# Mutating an antibody against a MerR-type helix-turn-helix protein

A glutamate on one of the target's helices sits among three side chains of the antibody's third heavy-chain loop, pairing with an arginine while two aromatic rings rest against it. The target is an HTH merR-type domain-containing protein from Actinomycetes, and the binder is an antibody Fv.

Target sequence: MTEDALPRSARGVYGISVMSELSGIAPQTLRLYERRGLLTPSRTDGGVRRYSDDDLRRLERISELVAQGVNLAGIARILDLENRNSQLEFDNTQLQSDNAKLKAGRKRASGATAGKKGRRDHGGGREDPAG

Starting design: VH: EVQLQQSGAELVKPGASVKLSCTASGFDITRAAMHWVKQRPEQGLEWIGRIIVVIDSTKYDPKFQGKATITADTSSNTAYLQLSSLTSEDTAVYYCARLFIYAYWGQGTTLTVSS VL: DIVLTQSQKFMSTSVGDRVSVTCKASQNVLFNLAWYQQKPGQSPKALIYSISNRHSGVPDRFTGSGSGTDFTLTISNVQSEDLAEYFCQQSDTLPLTFGGGTKLEIK

A model of the two together, with the target as the first chain:
């Protein structure tokens, strides 16, 4: 995936000095955070770090947790859990959309075969397709 | 080449509001964090807050929450500090600044709150 | 809030001397420590960022050192123009905080 295919907020545009100025976090501390898995900036072909707007927002989150007295190991776990939760919410929303499409397809197919006799019971269209 | 030109001295009455300005030249404020710092002779330097325009983030020292409002106008390359409900404790010199690696401080704006 | 303590409020020295300004943080600030100089009647000027990196145009007689909670700005071969107040500043956490300052007099 080329960098041009990423959303603007995810594109690595800041070198470490600019990132340090924007955040107030020393370059050595930014490198420490990377070694601890708190930040994962992109790299140029020459290995030069490039930070995105999303990296800057993530760093603000790190700073909030530091201010609350969370140590770096705890911050790493919190950020990992937050990322996993966001992915699960996205996946769940996608699956709910897929289920709605499948249920709509079943209702159309069931309508087409609704002349099938022998059904007692459900005198009413109360039987909604299962999920 | 880089300059931060702050607005002129202000003399205001208690209870009023004031809006101080800081116009940047030699760099684009959308590429910087713009900080505001208060200085009183016997109290030293106090960080008020900063704005990072590119991510729409403004942060304040809790002591200035509700007192200070930091904004920016990208078309004029200007940061602003608004101070409300002024008291004598707000009498100070106010600096706008870039800090850290590309640090540069404006000349300061003297605010005097007096009846 | 991280408190930065500069225990010496005033220091007096002579041209050619070596002087050290100390700064103690109430908790570990990693590398997020800077030094500023403010001459009488002027706005602050940046000297040092990230503990030990000199800003452009700062003479090499200014050196920063330390780690964690204990930091030092050393001025070797003091010059008459070094008459100023010196502040440390941390940026590990918000709010950003400054030391109380150390006024250096040149006799």
């Amino acid at each position: 995936m080329t960098e041009d295919a990423l959303p603007r907020s995810a594109r690595g545009v800041y070198g470490i000095s600019v990132m340090s100025e924007l955040s107030g976090i020393a370059p050595q501390t930014l490198r420490l955070y990377e070694r601890r898995g708190l930040l994962t900036p992109s790299r140029t072909d020459g290995g030069v770090r490039r930070y995105s707007d999303d990296d800057l927002r993530r760093l603000e989150r790190i700073s909030e947790l530091v201010a609350q007295g969370v140590n770096l190991a705890g911050i790493a776990r919190i950020l990992d859990l937050e990322n996993r939760n966001s992915q699960l919410e996205f996946d769940n929303t996608q699956l709910q959309s897929d289920n709605a499409k499948l249920k709509a397809g079943r209702k159309r197919a069931s309508g087409a075969t609704a002349g099938k006799k022998g059904r007692r019971d459900h005198g009413g269209g109360r039987e909604d397709p299962a999920g | 080449e880089v300059q931060l030109q702050q607005s002129g001295a202000e003399l205001v009455k208690p209870g009023a509001s004031v809006k101080l300005s800081c116009t940047a030249s030699g760099f684009d404020i959308t590429r910087a964090a713009m900080h505001w710092v208060k200085q009183r002779p016997e109290q030293g330097l106090e960080w008020i807050g900063r704005i990072i325009v590119v991510i729409d983030s403004t942060k304040y020292d809790p002591k200035f929450q509700g007192k200070a409002t930091i904004t920016a106008d990208t078309s004029s390359n200007t940061a602003y500090l608004q101070l409300s409900s002024l008291t004598s404790e707000d009498t100070a010199v106010y600096y706008c600044a870039r800090l850290f690696i590309y640090a540069y401080w404006g000349q300061g704006t003297t605010l005097t709150v007096s009846s | 809030d991280i408190v930065l303590t500069q225990s010496q409020k005033f220091m007096s020295t002579s041209v050619g001397d070596r002087v050290s300004v100390t700064c103690k943080a109430s908790q570990n600030v990693l590398f997020n420590l800077a030094w500023y100089q403010q001459k009488p009647g002027q706005s602050p000027k940046a000297l040092i960022y990230s503990i030990s990196n000199r800003h452009s145009g700062v003479p090499d007689r200014f050196t920063g050192s330390g780690s964690g909670t204990d930091f030092t700005l050393t001025i070797s071969n003091v010059q008459s123009e070094d008459l100023a107040e010196y502040f440390c500043q941390q940026s590990d956490t918000l709010p950003l905080t400054f030391g109380g300052g150390t006024k250096l007099e040149i006799k």

All structures and binding changes here are computed predictions, not measurements. Binder residues are labelled HC (heavy chain) or LC (light chain), unlabelled residues are the target's, and numbering is sequential along each chain. Each round mutates the working design, the best so far, and only improvements carry forward.

## Round 1: LC asparagine 32 to leucine

Owing to this leucine, the predicted complex weakens greatly. LC Asn32 contacts Ile25 and hydrogen-bonds to Thr29 and the Ala26 backbone. Leucine's side chain cannot make those bonds, which may explain the loss, though the variant has no reliable pose to inspect.

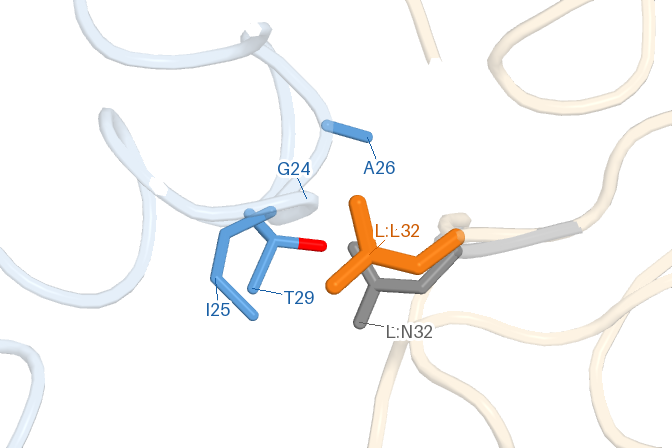
LC asparagine 32 (gray) to leucine (orange), overlaid on the earlier pose beside target Ile25, Ala26 and Thr29 (blue). Each close-up shows one of several predicted models, with close polar atoms joined by dashes; only those that persist from model to model count as bonds in the text.

## Round 2: LC phenylalanine 31 to leucine, LC serine 50 to arginine

Against the working design, this pair is predicted to be far worse. LC Leu31 largely gives up the ring's contact with Gln28, while LC Arg50 meets Pro27. HC Ile101 leaves Pro27, and hydrogen bonds to the Gly24 and Ala26 backbones disappear, suggesting that this target loop tolerates little disturbance.

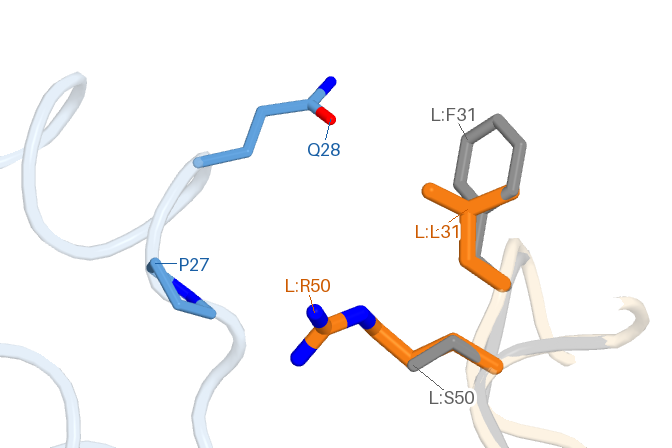
LC phenylalanine 31 to leucine and serine 50 to arginine, overlaid on the new pose near target Pro27 and Gln28.

## Round 3: HC valine 54 to isoleucine

In this binder, isoleucine hardly alters predicted binding. Both side chains only graze Tyr14, Asp53 and Arg57, so the extra carbon apparently finds nothing to fill.

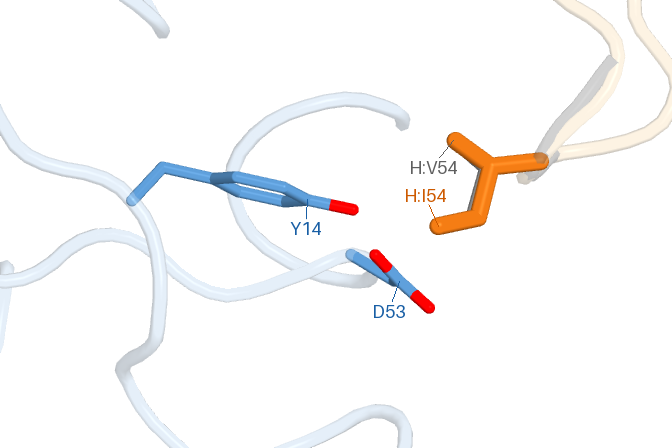
HC valine 54 to isoleucine, near target Tyr14 and Asp53.

## Round 4: LC leucine 30 to valine

After this mutation, the binder is expected to hold on more loosely. LC Leu30 rests against the target's Leu32, a hydrophobic partner that the shorter valine seems unable to reach.

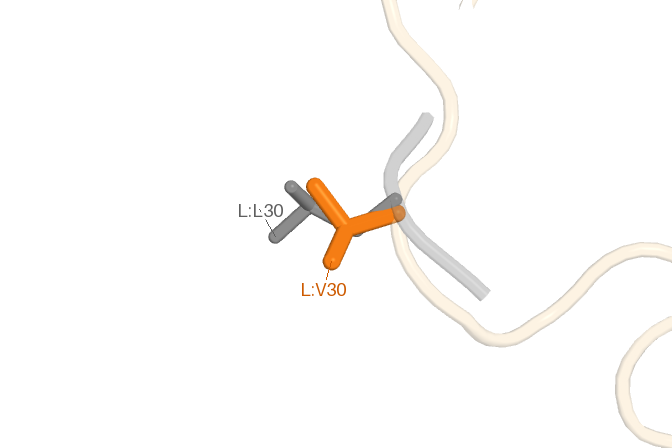
LC leucine 30 to valine, overlaid on the new pose with no target residue nearby.

## Round 5: HC phenylalanine 100 to methionine, LC phenylalanine 31 to tyrosine

With both mutations, the modelled grip is about as firm. Flexible HC Met100 keeps Glu21 and Gly24 and adds Ser20 and Ala26. LC Tyr31 keeps Gln28 and gains a backbone hydrogen bond to Thr29. HC Ile101 loses Pro27, perhaps offsetting these gains.

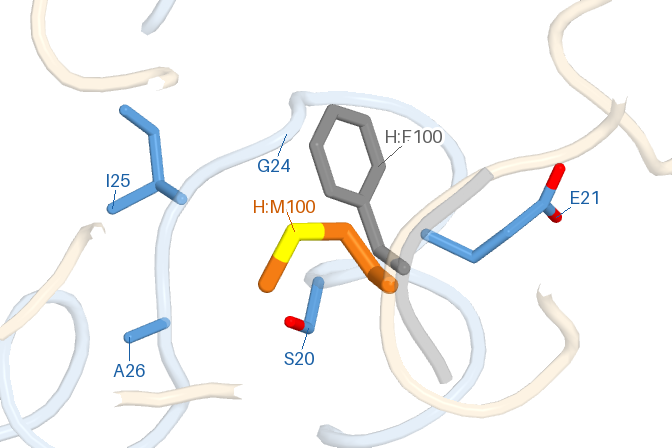
HC phenylalanine 100 to methionine, near target Ser20, Glu21, Gly24 and Ala26.

## Round 6: HC alanine 33 to leucine, HC tyrosine 102 to alanine

Owing to this pair, the predicted complex weakens sharply. HC Leu33 still meets Leu22, but HC Ala102 loses the ring's packing against Ser17, Val18 and Glu21. The pose shifts: HC Arg31 gains Val18, while HC Ile52, HC Phe100 and HC Ile101 lose contacts along that helix. Crowding, the missing ring or both could be responsible.

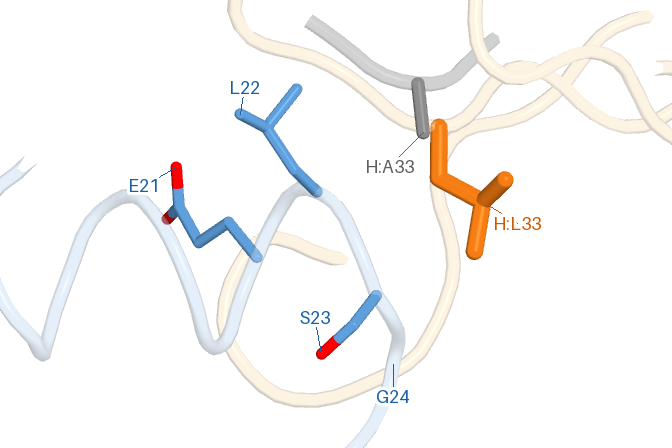
HC alanine 33 to leucine, near target Glu21 and Leu22.

## Round 7: HC tyrosine 102 to arginine

Against the working design, arginine is predicted to be equivalent. It loses the ring's packing and merely brushes Glu21. The ring thus appears dispensable, which casts suspicion on the previous round's leucine without isolating it.

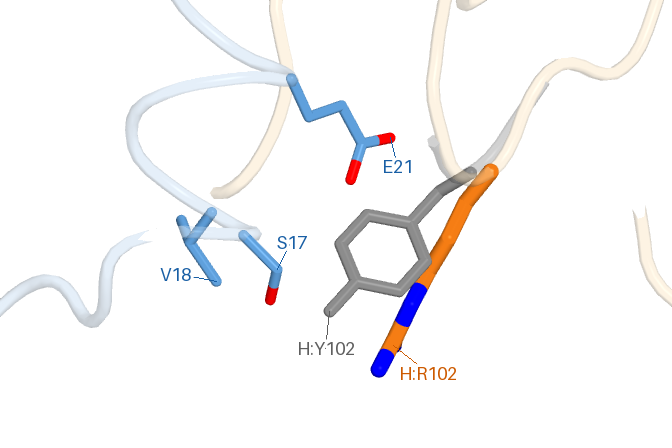
HC tyrosine 102 to arginine, near target Ser17, Val18 and Glu21.

## Round 8: HC alanine 32 to isoleucine, LC phenylalanine 31 to leucine

In this binder, the pair reduces predicted binding. HC Ile32 skims Glu21 and Leu22 as alanine does, and LC Leu31 keeps Gln28, so the contacts offer no explanation. Both variants carrying LC Leu31 fare worse, but neither tests it alone.

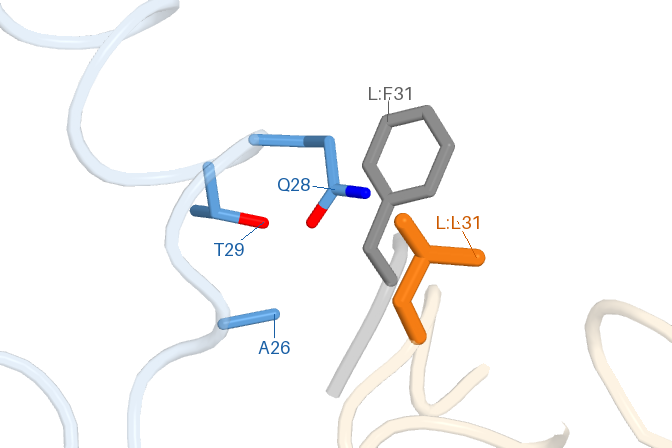
LC phenylalanine 31 to leucine, near target Gln28 and Thr29.

## Round 9: LC aspartate 92 to serine

After this mutation, the binder is expected to hold on more tightly. Aspartate grazes Ile25, Tyr33 and Val66, and serine grazes Ile25, Ser63 and Val66, so contacts explain little. Removing a charge beside largely nonpolar residues may lower the cost of shedding water. LC Ser92 enters the working design.

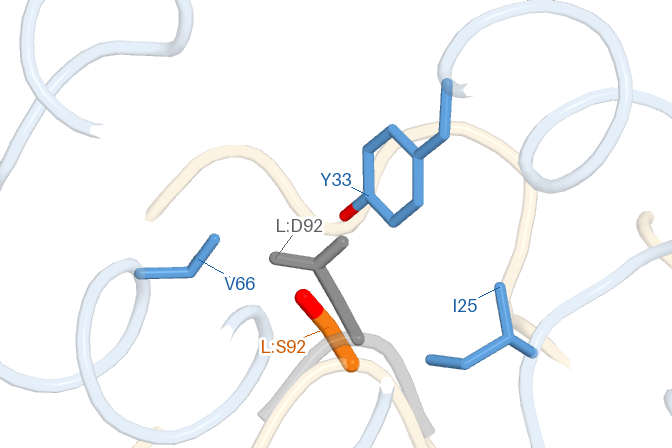
LC aspartate 92 to serine, near target Ile25, Tyr33 and Val66.

## Round 10: HC phenylalanine 100 to methionine, LC serine 92 to leucine

With these mutations, the modelled grip is firmer. LC Leu92 makes hydrophobic contact with Val66, and HC Met100 extends beyond Glu21 and Gly24 to Ser20, Ile25 and Ala26. HC Ala33 and HC Ile101 gain backbone hydrogen bonds to Glu21, and HC Arg31 reaches Val18, although HC Ile101 and HC Tyr102 lose some packing. Neither mutation earns sole credit, and both carry forward.

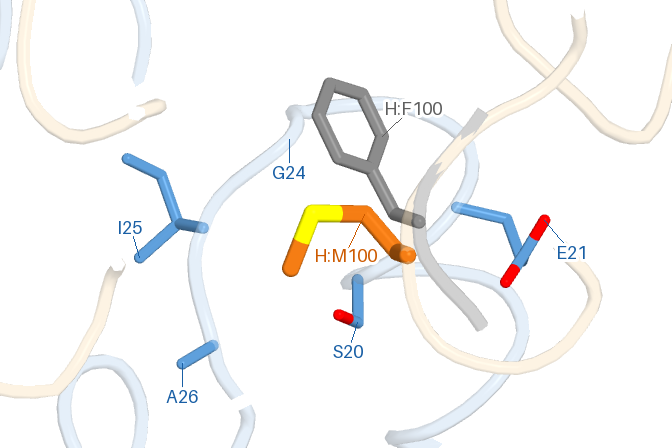
HC phenylalanine 100 to methionine, near target Ser20, Glu21, Gly24, Ile25 and Ala26.

## Round 11: HC lysine 59 to valine

With valine here, the predicted complex stays about as stable. Lysine's salt bridge to Glu64 vanishes without replacement, so it probably contributes little, as is common when water competes for charges.

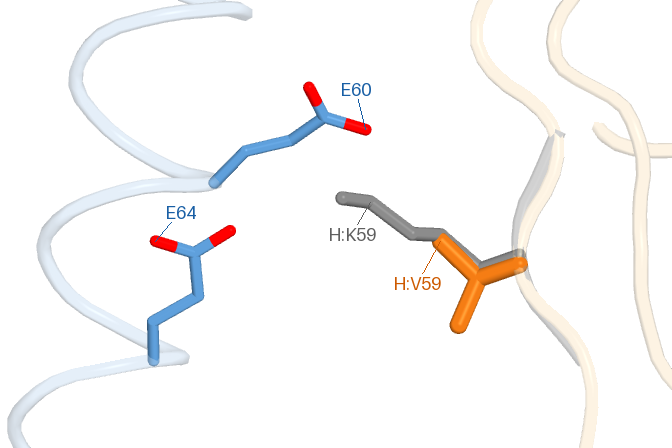
HC lysine 59 to valine, near target Glu60 and Glu64.

## Round 12: HC alanine 32 to proline

Against the working design, proline is predicted to come out about level. Both residues only skim Glu21 and Leu22. HC Ile101 leaves Ser17 and settles against Glu21, perhaps compensating for the backbone hydrogen bonds to Glu21 that it and HC Tyr102 lose.

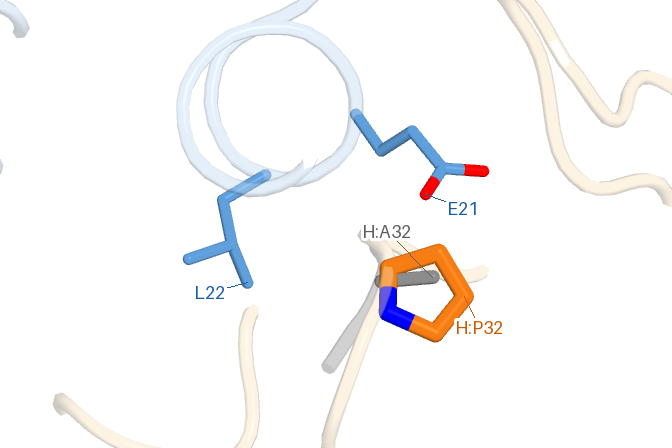
HC alanine 32 to proline, near target Glu21 and Leu22.

## Round 13: HC serine 57 to arginine, LC threonine 93 to phenylalanine

In this binder, the two mutations reduce predicted binding. HC Arg57 replaces a hydrogen bond to Glu60 with a salt bridge, but approaches the target's own Arg57. LC Phe93 meets Val66 and Ala67 as threonine does. HC Ala33 and HC Ile101 lose their backbone bonds to Glu21, so repulsion or added bulk may unsettle the wider interface.

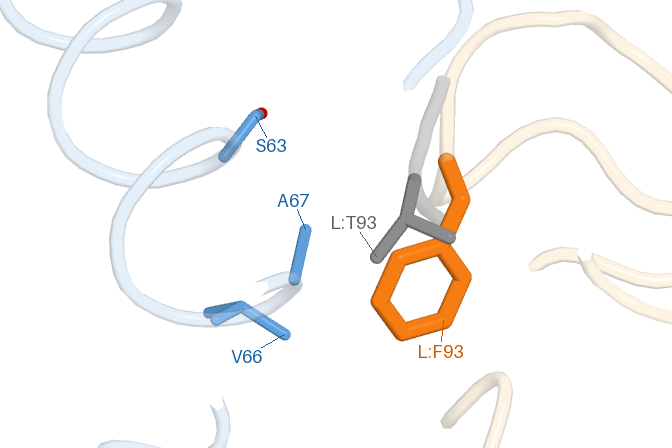
LC threonine 93 to phenylalanine, near target Val66 and Ala67.

## Round 14: HC aspartate 56 to serine, HC threonine 58 to valine

After both mutations, the binder is expected to hold on about as tightly. Neither position makes lasting contact with the target, before or after.

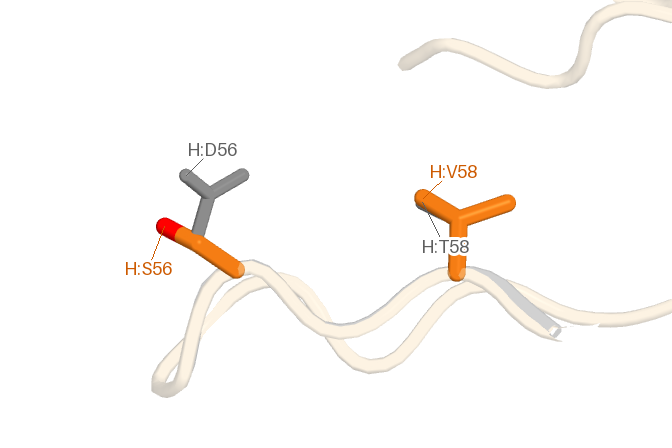
HC aspartate 56 to serine and threonine 58 to valine, with no target residue nearby.

## Round 15: LC serine 50 to asparagine

With asparagine, the modelled grip is about as firm. Serine's hydrogen bond to Gln28, present in the working design, gives way to packing against Ala26. LC Leu30 gains Thr29 while HC contacts with Ser17, Leu22 and Ala26 are lost, apparently an even trade.

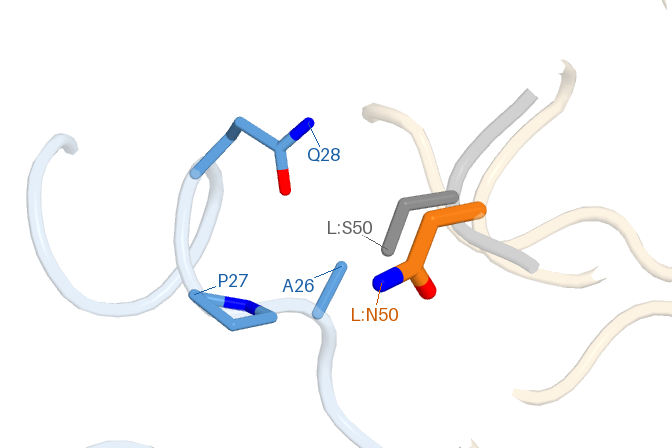
LC serine 50 to asparagine, near target Ala26, Pro27 and Gln28.

## Round 16: HC lysine 59 to asparagine, HC tyrosine 102 to aspartate

With this pair, the predicted complex stays much as before. The Glu64 salt bridge again seems expendable. HC Asp102 brings a like charge near Glu21 but retains the backbone hydrogen bond to it, which needs no particular side chain.

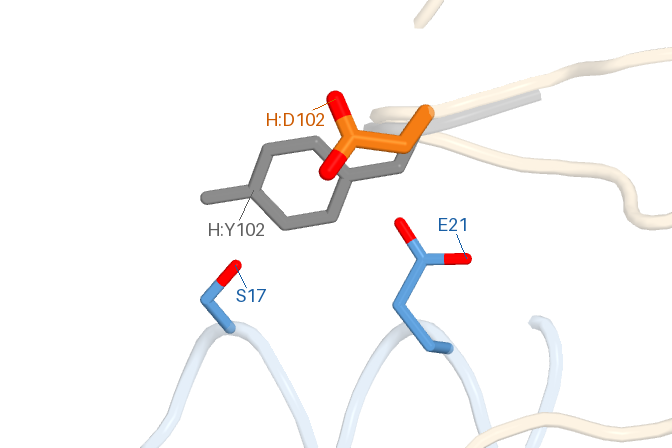
HC tyrosine 102 to aspartate, near target Ser17 and Glu21.

## Round 17: HC alanine 33 to serine, HC isoleucine 55 to valine

Against the working design, these mutations are predicted to be equivalent. HC Ser33 keeps alanine's contacts and adds hydrogen bonds to the Glu21 and Leu22 backbones, which may only replace bonds to water. The smaller HC Val55 still reaches Asp53, Leu56 and Arg57.

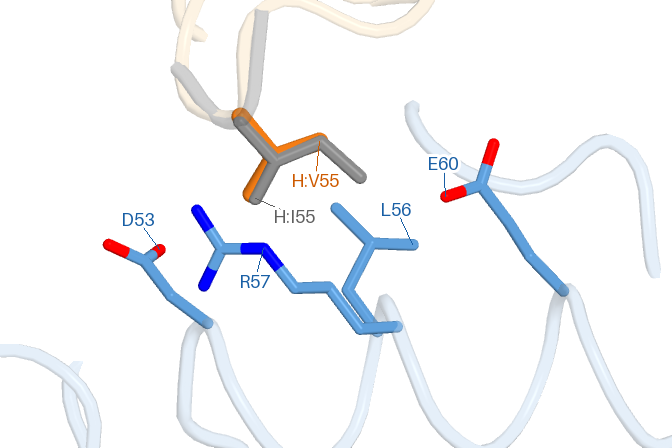
HC isoleucine 55 to valine, near target Asp53, Leu56 and Arg57.

## The resulting design

The best design comes from round 10 and is predicted to bind far better than the start. Its net mutations are HC phenylalanine 100 to methionine and LC aspartate 92 to leucine.

Final design: VH: EVQLQQSGAELVKPGASVKLSCTASGFDITRAAMHWVKQRPEQGLEWIGRIIVVIDSTKYDPKFQGKATITADTSSNTAYLQLSSLTSEDTAVYYCARLMIYAYWGQGTTLTVSS VL: DIVLTQSQKFMSTSVGDRVSVTCKASQNVLFNLAWYQQKPGQSPKALIYSISNRHSGVPDRFTGSGSGTDFTLTISNVQSEDLAEYFCQQSLTLPLTFGGGTKLEIK

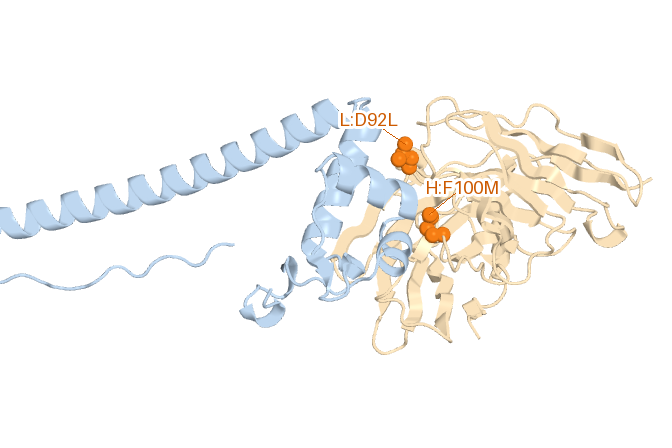
The final complex, with the target pale blue, the binder pale orange and the mutated side chains as orange spheres.

## What this target wants

Around the target's Gly24 to Thr29, the predictions favor hydrogen bonding from LC Asn32, flanked by a side chain with leucine's reach at LC 30 and probably an aromatic ring at LC 31. Beside Val66, they favor an uncharged LC 92, with leucine doing best when paired with HC Met100.

Glu21 takes a salt bridge from HC Arg98 and bonds from the HC backbone, with a small residue apparently suiting HC 33. HC Arg50 pairs with Glu60, though neither arginine is tested. Isoleucine or valine covers Leu56 from HC 55, while HC 59 and HC 102 accept varied side chains.

The predictions argue against leucine at LC 32, shortening LC 30 and aspartate at LC 92. More tentatively, since the evidence comes from paired mutations, they disfavor leucine at LC 31, bulk at HC 33 or LC 93, and arginine at LC 50 or HC 57.